Target, a DUF2283 domain-containing protein from a Candidatus Woesearchaeota archaeon: MESKHLDARGKGEYTYDFRNDILLFKIKNREYNMSIEFENLVVDIDKEGFITGLRIFDASQLFKLSKIALNKVRSFEFNTKVETGDKKEKVITIQLRFVPMLRNKPMIKQGQDIVREAFSSQIKNSEVLCTVA

Starting binder, a nanobody (VHH): QVQLQESGGGLVQPGGSLRLSCAASGDTFSLMIKGWYRQSPGKQRELVATINSNGDANHVYSVKGRFTISRENAKNAWYLQMNSLKPEDTGVYYCHALDRGYRRSWGQGTQVTVSS

Folding the sequences together gives this model.
């Protein structure tokens, strides 16, 4: 199956919804089409089915950080890979790395690797690398 | 605000069927993704199925072919048809909705028990 490689280094935005405890990693200048929900994760895609952003729910619990520590980052990176498995499922692998800022000082680099599966015709095979603008 | 209420849970033997219903009230026009989660004893709440605004359904692997999510937009309702039920399907089933602002809403849950 054909896969698209998208280099979005330097095009990323980080937003933290403090009230709802949601991290948003977004690629700038991409038009939103729809979202696909997974456990504690929403993936935003464009009309062609390629990832434009990630939303991580319950983020303070996932990273074991205070909500205040998530308000600001020095840097972030996400790398996503979408592949089709043997049963025609889409397997989404997400590697997240970021450096939170607390009281204007960088904290130890944080990371999570997330794997999710979906039977969806909406999301296309791809690899997307995004880092902070 | 959206309020969600489940119905249709109960006790059923293995191989049996149940149909869960979710009724939504309040600001239902803002809903983007509708779905079902479940929580088994001793485990974390897990996604079961979703249906997007365009009508596309997504089911987790463990229920694919046995469970079917559907919706009735005129009634602000969605459903989970559960066939070929197994003891491991036992748990509390929650209807769930995600709005365009990515705010999550939950029902109070309905118990499904699959045992002989």
């Amino acid at each position: 199956m054909e896969s698209k490689h998208l280099d979005a280094r330097g095009k990323g935005e980080y937003t933290y919804d403090f009230r709802n405890d949601i991290l948003l990693f977004k690629i700038k200048n991409r038009e939103y089409n729809m979202s696909i929900e997974f456990e504690n994760l929403v993936v935003d895609i464009d009309k062609e089915g390629f990832i434009t952003g990630l939303r991580i729910f319950d983020a303070s619990q996932l990273f074991k950080l205070s909500k205040i520590a998530l308000n600001k980052v020095r840097s972030f990176e996400f790398n996503t890979k979408v592949e089709t498995g043997d049963k025609k499922e889409k397997v989404i692998t997400i590697q997240l790395r970021f450096v939170p800022m607390l009281r204007n000082k960088p904290m130890i680099k944080q990371g999570q690797d997330i794997v999710r599966e979906a039977f969806s015709s909406q999301i296309k095979n791809s690899e997307v690398l995004c880092t902070v603008a | 605000q959206v309020q969600l209420q489940e119905s249709g849970g109960g006790l059923v033997q293995p191989g049996g069927s149940l149909r869960l219903s979710c009724a939504a009230s309040g600001d239902t026009f803002s809903l983007m993704i509708k779905g079902w989660y479940r929580q088994s004893p001793g485990k974390q709440r897990e996604l079961v199925a979703t249906i997007n605004s365009n009508g596309d359904a997504n089911h987790v692997y463990s229920v694919k072919g046995r469970f079917t999510i559907s919706r009735e937009n005129a009634k602000n309702a969605w459903y989970l048809q559960m066939n070929s039920l197994k003891p491991e399907d036992t748990g509390v089933y929650y209807c769930h909705a995600l709005d365009r602002g990515y705010r999550r809403s939950w029902g109070q849950g309905t118990q499904v028990t699959v045992s002989s």

The site centres on the target's strand from N33 to F38, with neighbouring strand residues V42, R55 and F57 and the stretch from A118 to Q122. Both chains are numbered sequentially, without an antibody numbering scheme. All structures and binding changes here are computed predictions, not experimental observations.

## Round 1

How does T28V/N54R affect binding?

Prediction: Greatly impaired binding. Binder T28 in CDR1 has no steady target contact, and N54 in CDR2 only grazes target M34 and Q122. The variant has no reliable pose, and neither change can be blamed individually.

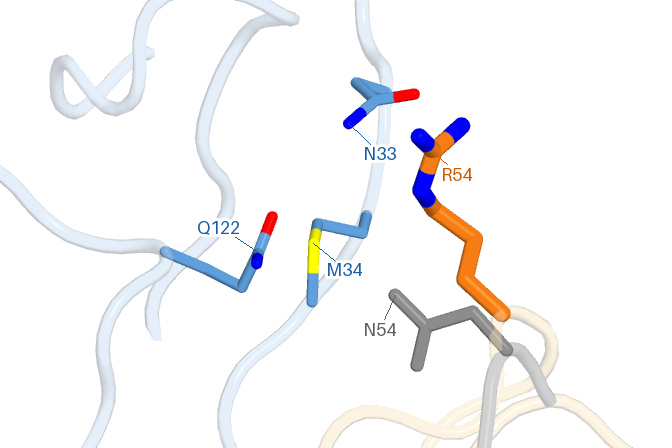
N54R near target N33, M34 and Q122, with the old side chain gray, the new one orange and the target blue. Throughout, dashed lines are the polar contacts of just the one model drawn; the discussion ignores those that don't recur across predictions.

## Round 2

Is R104H likely to make the binder stickier?

Prediction: No, likely far less sticky. In CDR3, R104 forms a salt bridge with target E37 and lies against target F57. Histidine is shorter and mostly uncharged, which may explain why the variant finds no convincing placement.

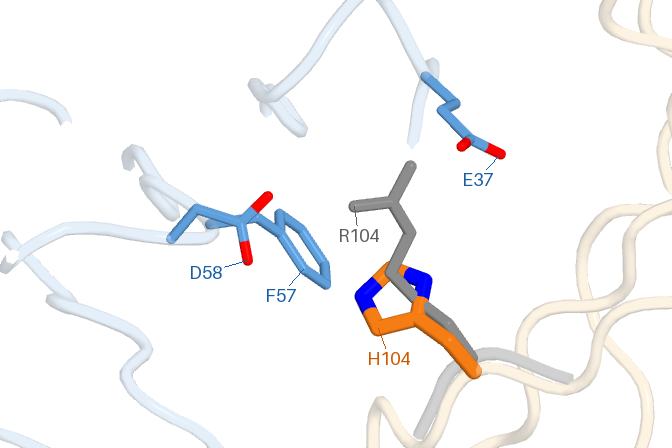
R104H laid onto the earlier pose, with target E37, F57 and D58.

## Round 3

Does N52L give the target a stronger partner?

Prediction: No, a much weaker one. N52 in CDR2 rests against target M34. Leucine might seem a good match for methionine, yet the modelled pose becomes uncertain, suggesting that the polar amide matters.

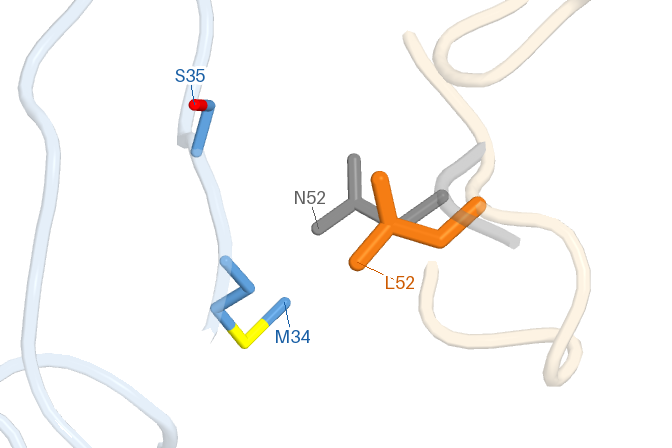
N52L laid onto the earlier pose, with target M34 and S35.

## Round 4

Would ordering L98I/Y102N give me a better binder?

Prediction: Yes, a better binder. In CDR3, I98 keeps leucine's contact with target F57 and adds E37. N102 retains tyrosine's hydrogen bond to target R55, gives up the one to S35, and packs against I22 and F57 instead of V42 and R55.

Binder M32, I33 and Y37 also gain packing on target R55, V42 and E37, respectively. The surfaces may be settling closer together, though the credit cannot be divided between the changes. Both enter the parent sequence, the best design so far.

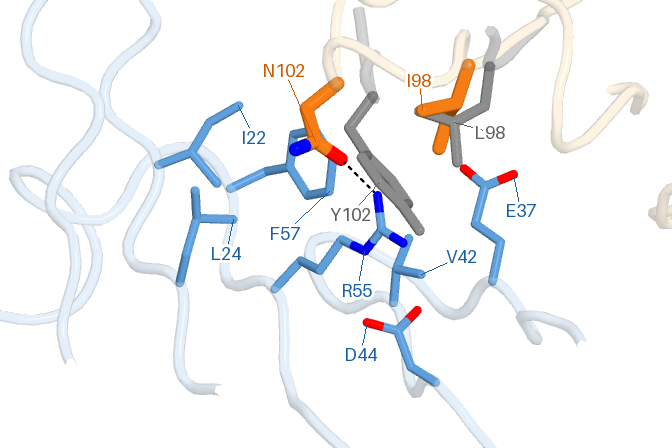
L98I/Y102N with target I22, E37, V42, R55 and F57.

## Round 5

Is binding impaired by N54R alone?

Prediction: Not at all; it is enhanced. Arginine keeps asparagine's packing on target M34 and adds hydrogen bonds to target N33, including its backbone. Its reach and hydrogen-bond donors probably suit this end of the strand, and it is carried forward. The result in round 1 may therefore reflect T28V or the earlier parent sequence.

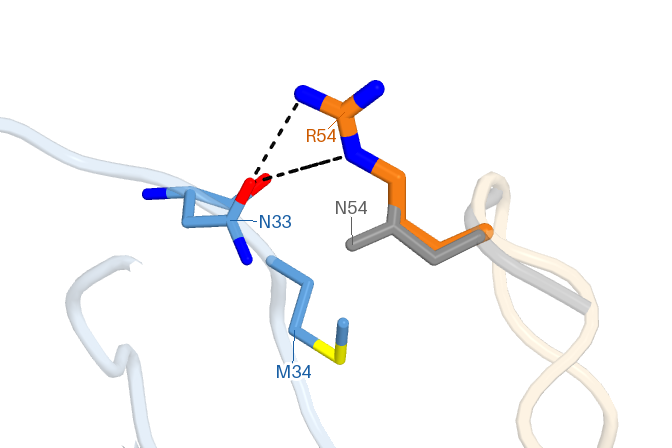
N54R with target N33 and M34.

## Round 6

Is T50L/N52G affinity-enhancing, affinity-reducing or affinity-neutral?

Prediction: Strongly affinity-reducing. In CDR2, T50 sits against target E37, and N52 now hydrogen-bonds to the backbone of target S35. Leucine adds nonpolar bulk beside a charge while glycine removes the amide. Either could account for the lack of a dependable pose.

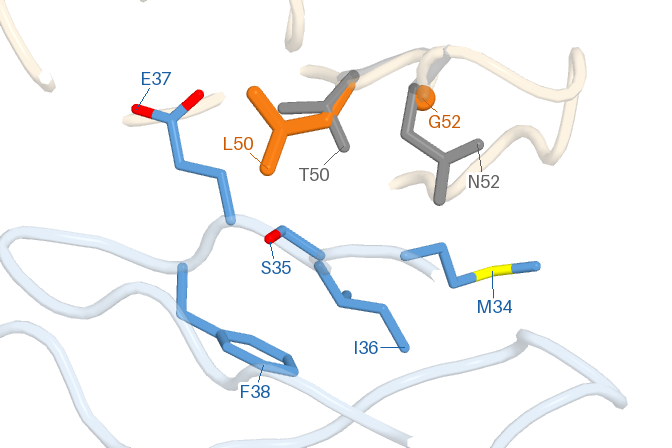
T50L/N52G laid onto the earlier pose, with target M34 through F38.

## Round 7

What does M32F do to binding?

Prediction: Impaired binding. This CDR1 position packs against target S35 and R55 with either side chain, so the contacts do not explain the decline. A rigid ring may simply fit less comfortably than flexible methionine.

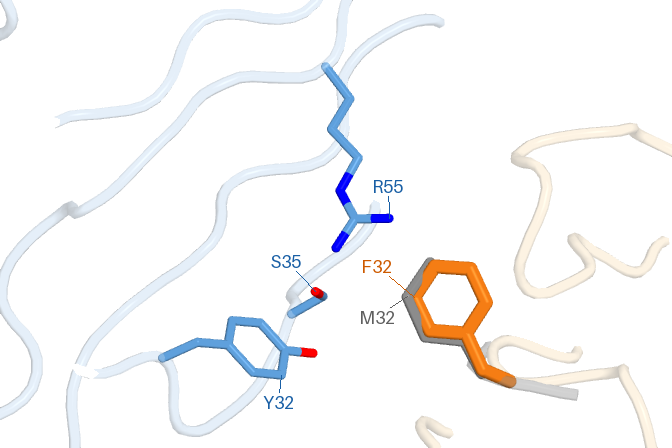
M32F with target Y32, S35 and R55.

## Round 8

Is H59L likely to make the binder stickier?

Prediction: No, likely about the same. Either residue at this CDR2 position only brushes target F119. Elsewhere, binder N58 gains contact with target I36, while binder R104 loses its salt bridge to target E37. The parent sequence keeps H59.

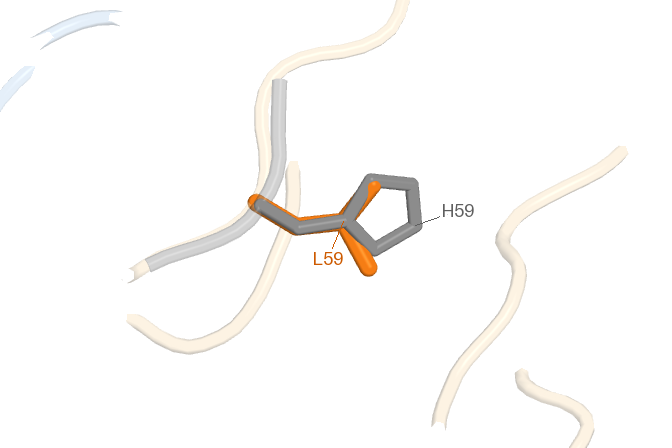
A close-up of H59L, with no target residue near enough to draw.

## Round 9

Could you check whether I33S makes a stronger partner for the target?

Prediction: Yes, a stronger partner. In CDR1, isoleucine packs against target S35, E37 and V42, whereas serine hydrogen-bonds to E37. A small hydroxyl plausibly suits that carboxylate better than a hydrocarbon does.

Binder M32 picks up the contact with target V42, while binder Y37 loses its packing on E37 and R104 loses its salt bridge there. I33S joins the parent sequence.

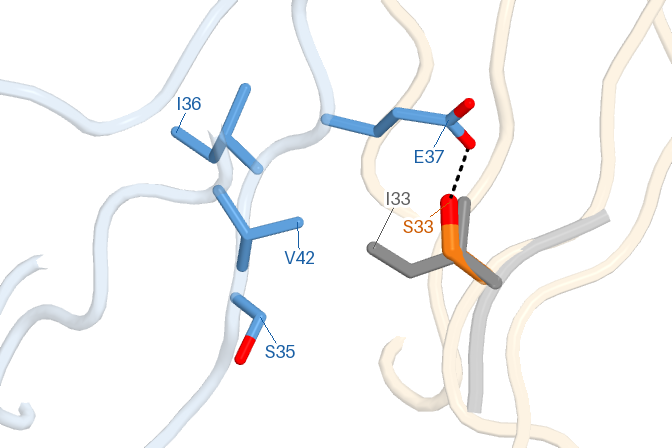
I33S with target S35, I36, E37 and V42.

## Round 10

Would I get a better binder by ordering R54Y?

Prediction: No, a far worse binder. Tyrosine still touches target M34 and bonds to the backbone of target N33, but merely packs against the N33 side chain. Binder L47 also loses its backbone hydrogen bond to target E39, and binder D56 its contact with M34. The ring may shift the wider interface.

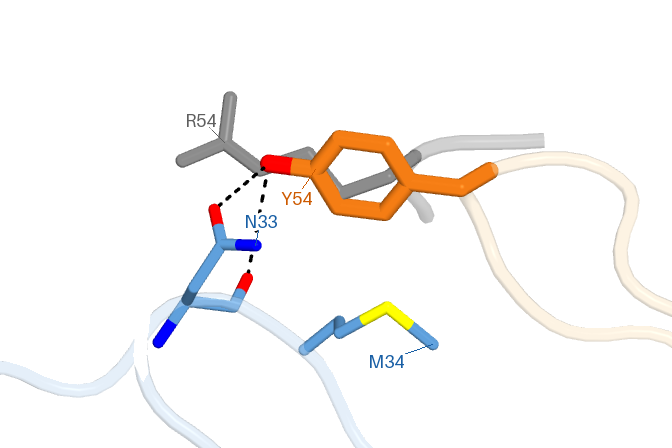
R54Y with target N33 and M34.

## Round 11

Does S33T impair binding?

Prediction: Yes, severely. Threonine retains the hydroxyl that S33 offers to target E37, yet no trustworthy pose emerges. Its methyl group might misorient the hydroxyl, but bulk alone is a poor explanation, since the larger isoleucine is accommodated in earlier designs.

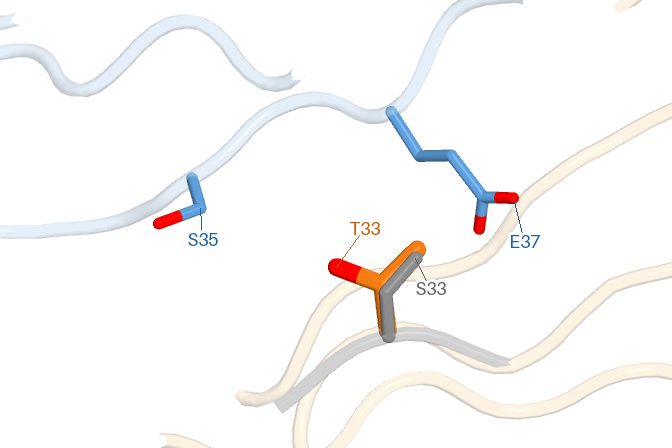
S33T laid onto the earlier pose, with target S35 and E37.

## Round 12

Does N58R/R100S enhance affinity, reduce it or leave it alone?

Prediction: It reduces affinity sharply. Binder N58 in CDR2 lies against target A118 and hydrogen-bonds to the F119 backbone, while R100 in CDR3 hardly reaches target R55. The variant cannot be placed with confidence. Losing the amide is a plausible cause, but neither change is tested alone.

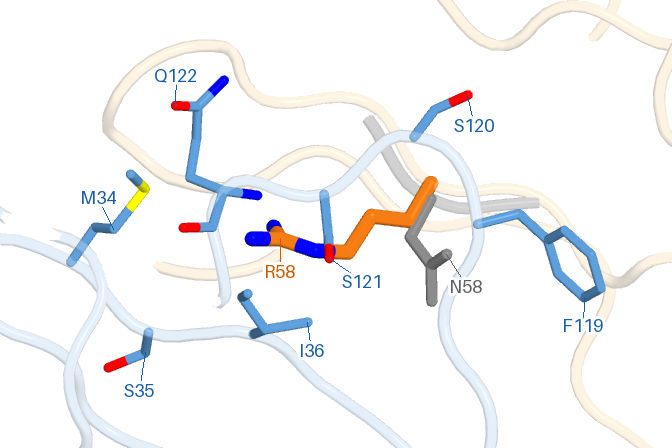
N58R laid onto the earlier pose, with target M34 through I36 and F119 through Q122.

## Round 13

What is the binding outcome of R54N/N102A?

Prediction: Greatly impaired binding. The pair removes the arginine that bonds to target N33 and the amide that bonds to target R55 beside I22 and F57, leaving no reliable pose. N54 is tolerated in earlier designs, which casts some suspicion on N102A without isolating it.

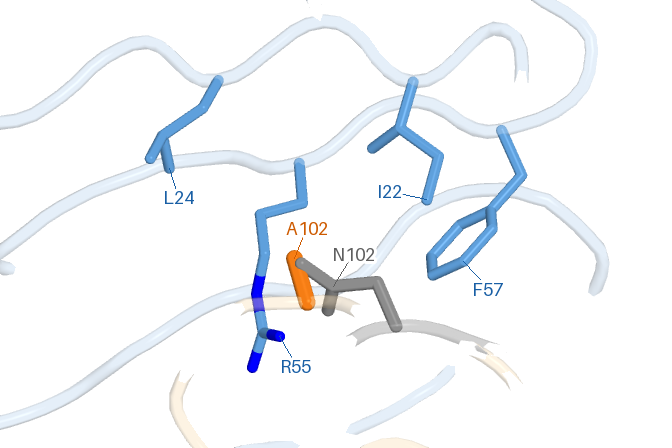
N102A with target I22, L24, R55 and F57.

## Round 14

Should N102Q make the binder stickier?

Prediction: No, likely much less sticky. Glutamine keeps the amide but extends it by a carbon, and the pose becomes doubtful. Since the larger tyrosine also bonds to target R55, the placement of the polar group may matter more than size.

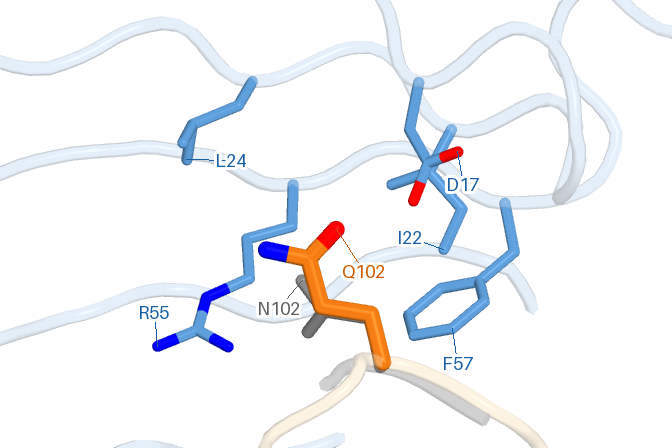
N102Q with target D17, I22, L24, R55 and F57.

## Round 15

Does the target gain a stronger partner with D56Y?

Prediction: No, a far weaker one. D56 in CDR2 nestles against target M34 and Q122. Tyrosine removes the charge and adds a large ring, either of which could explain the absence of a settled pose.

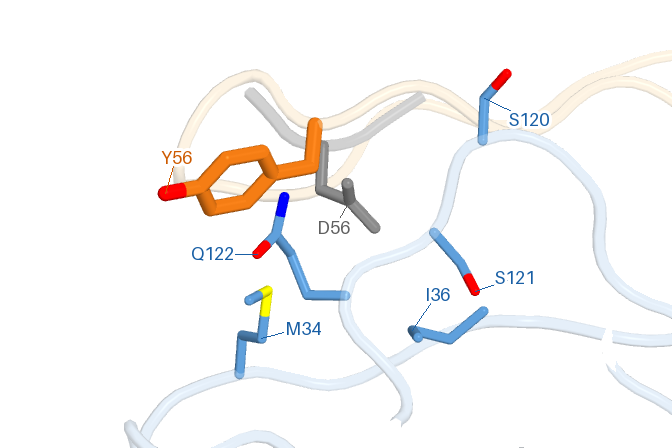
D56Y laid onto the earlier pose, with target M34, I36 and S120 through Q122.

## Round 16

Would ordering T50L alone improve on my binder?

Prediction: No, it gives a much worse binder. Even with N52 intact, replacing the threonine beside target E37 leaves no credible pose. Leucine probably crowds the carboxylate or denies it polar surroundings, which could also account for round 6.

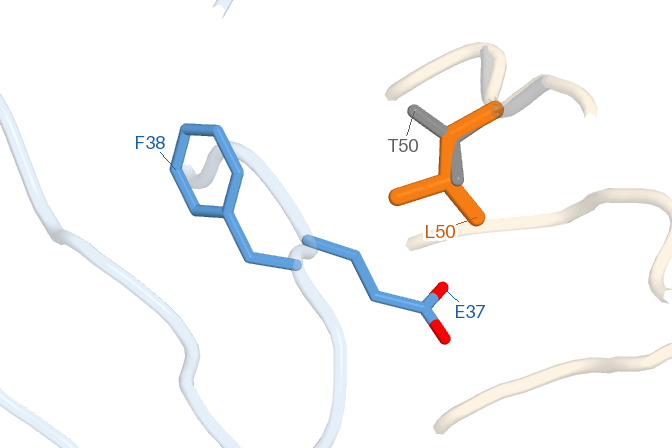
T50L laid onto the earlier pose, with target E37 and F38.

## Round 17

Is binding impaired by D56Q?

Prediction: Yes, heavily. Glutamine remains polar, but like tyrosine it yields no dependable arrangement against target M34 and Q122. Both replacements are longer and uncharged, so aspartate's compactness, its charge or both may be needed.

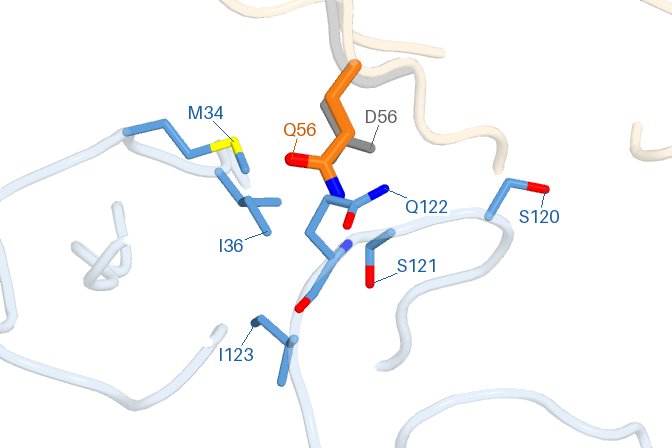
D56Q laid onto the earlier pose, with target M34, I36 and S120 through I123.

## Round 18

Is R104K affinity-enhancing, affinity-reducing or affinity-neutral?

Prediction: Strongly affinity-reducing. R104 now forms its salt bridge with target D58 while still lying on target F57. Lysine preserves the charge, but the pose is no longer assured. Together with R104H, this suggests a need for arginine's reach and flat, charged guanidinium group.

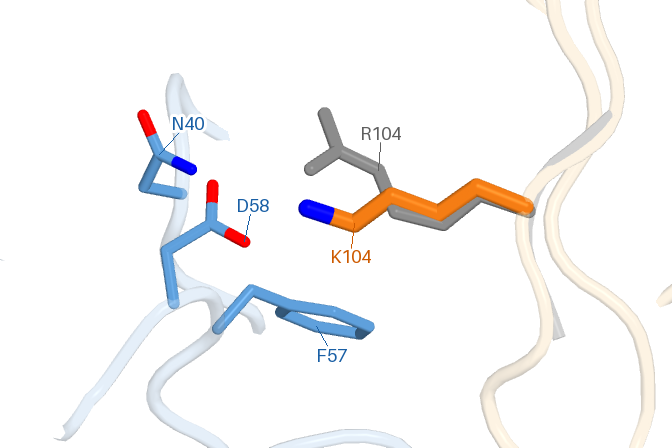
R104K laid onto the earlier pose, with target N40, F57 and D58.

## The resulting design

The best design comes from round 9 and carries I33S/N54R/L98I/Y102N. It has a confidently modelled interface and is predicted to bind far better than the start.

Final binder: QVQLQESGGGLVQPGGSLRLSCAASGDTFSLMSKGWYRQSPGKQRELVATINSRGDANHVYSVKGRFTISRENAKNAWYLQMNSLKPEDTGVYYCHAIDRGNRRSWGQGTQVTVSS

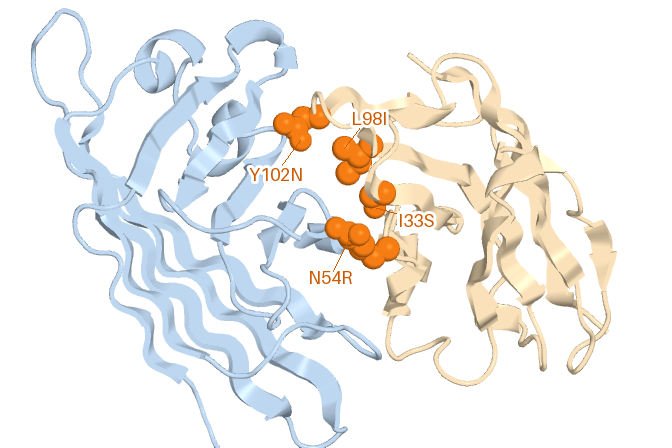
The whole final complex, with the target pale blue, the binder pale orange and side chains that differ from the start as orange spheres.

## What does this target want from a binder?

The predictions favor polar company for target E37: hydrogen bonds from binder S33, Y37 and H96, with a compact T50 alongside. Along the same strand, they favor an amide at binder position 52 for the S35 backbone, arginine at 54 for N33, and aspartate at 56 against M34 and Q122.

Around target V42, R55 and F57, the favored binder has flexible M32, the I98/N102 pair, and R104 reaching to target D58. Binder N58 and framework residues Y61 and K64 hold the F119 region, while framework L47 meets target F38 and E39. These framework positions are never varied, and N58 only within a pair, so their preferences remain open.

The predictions argue against rings at binder positions 32, 54 and 56, and against leucine at 50 or 52. Even the conservative changes S33T, N102Q and R104K fare badly in the model, suggesting that this site needs the exact reach and shape of a polar side chain as much as its general chemistry.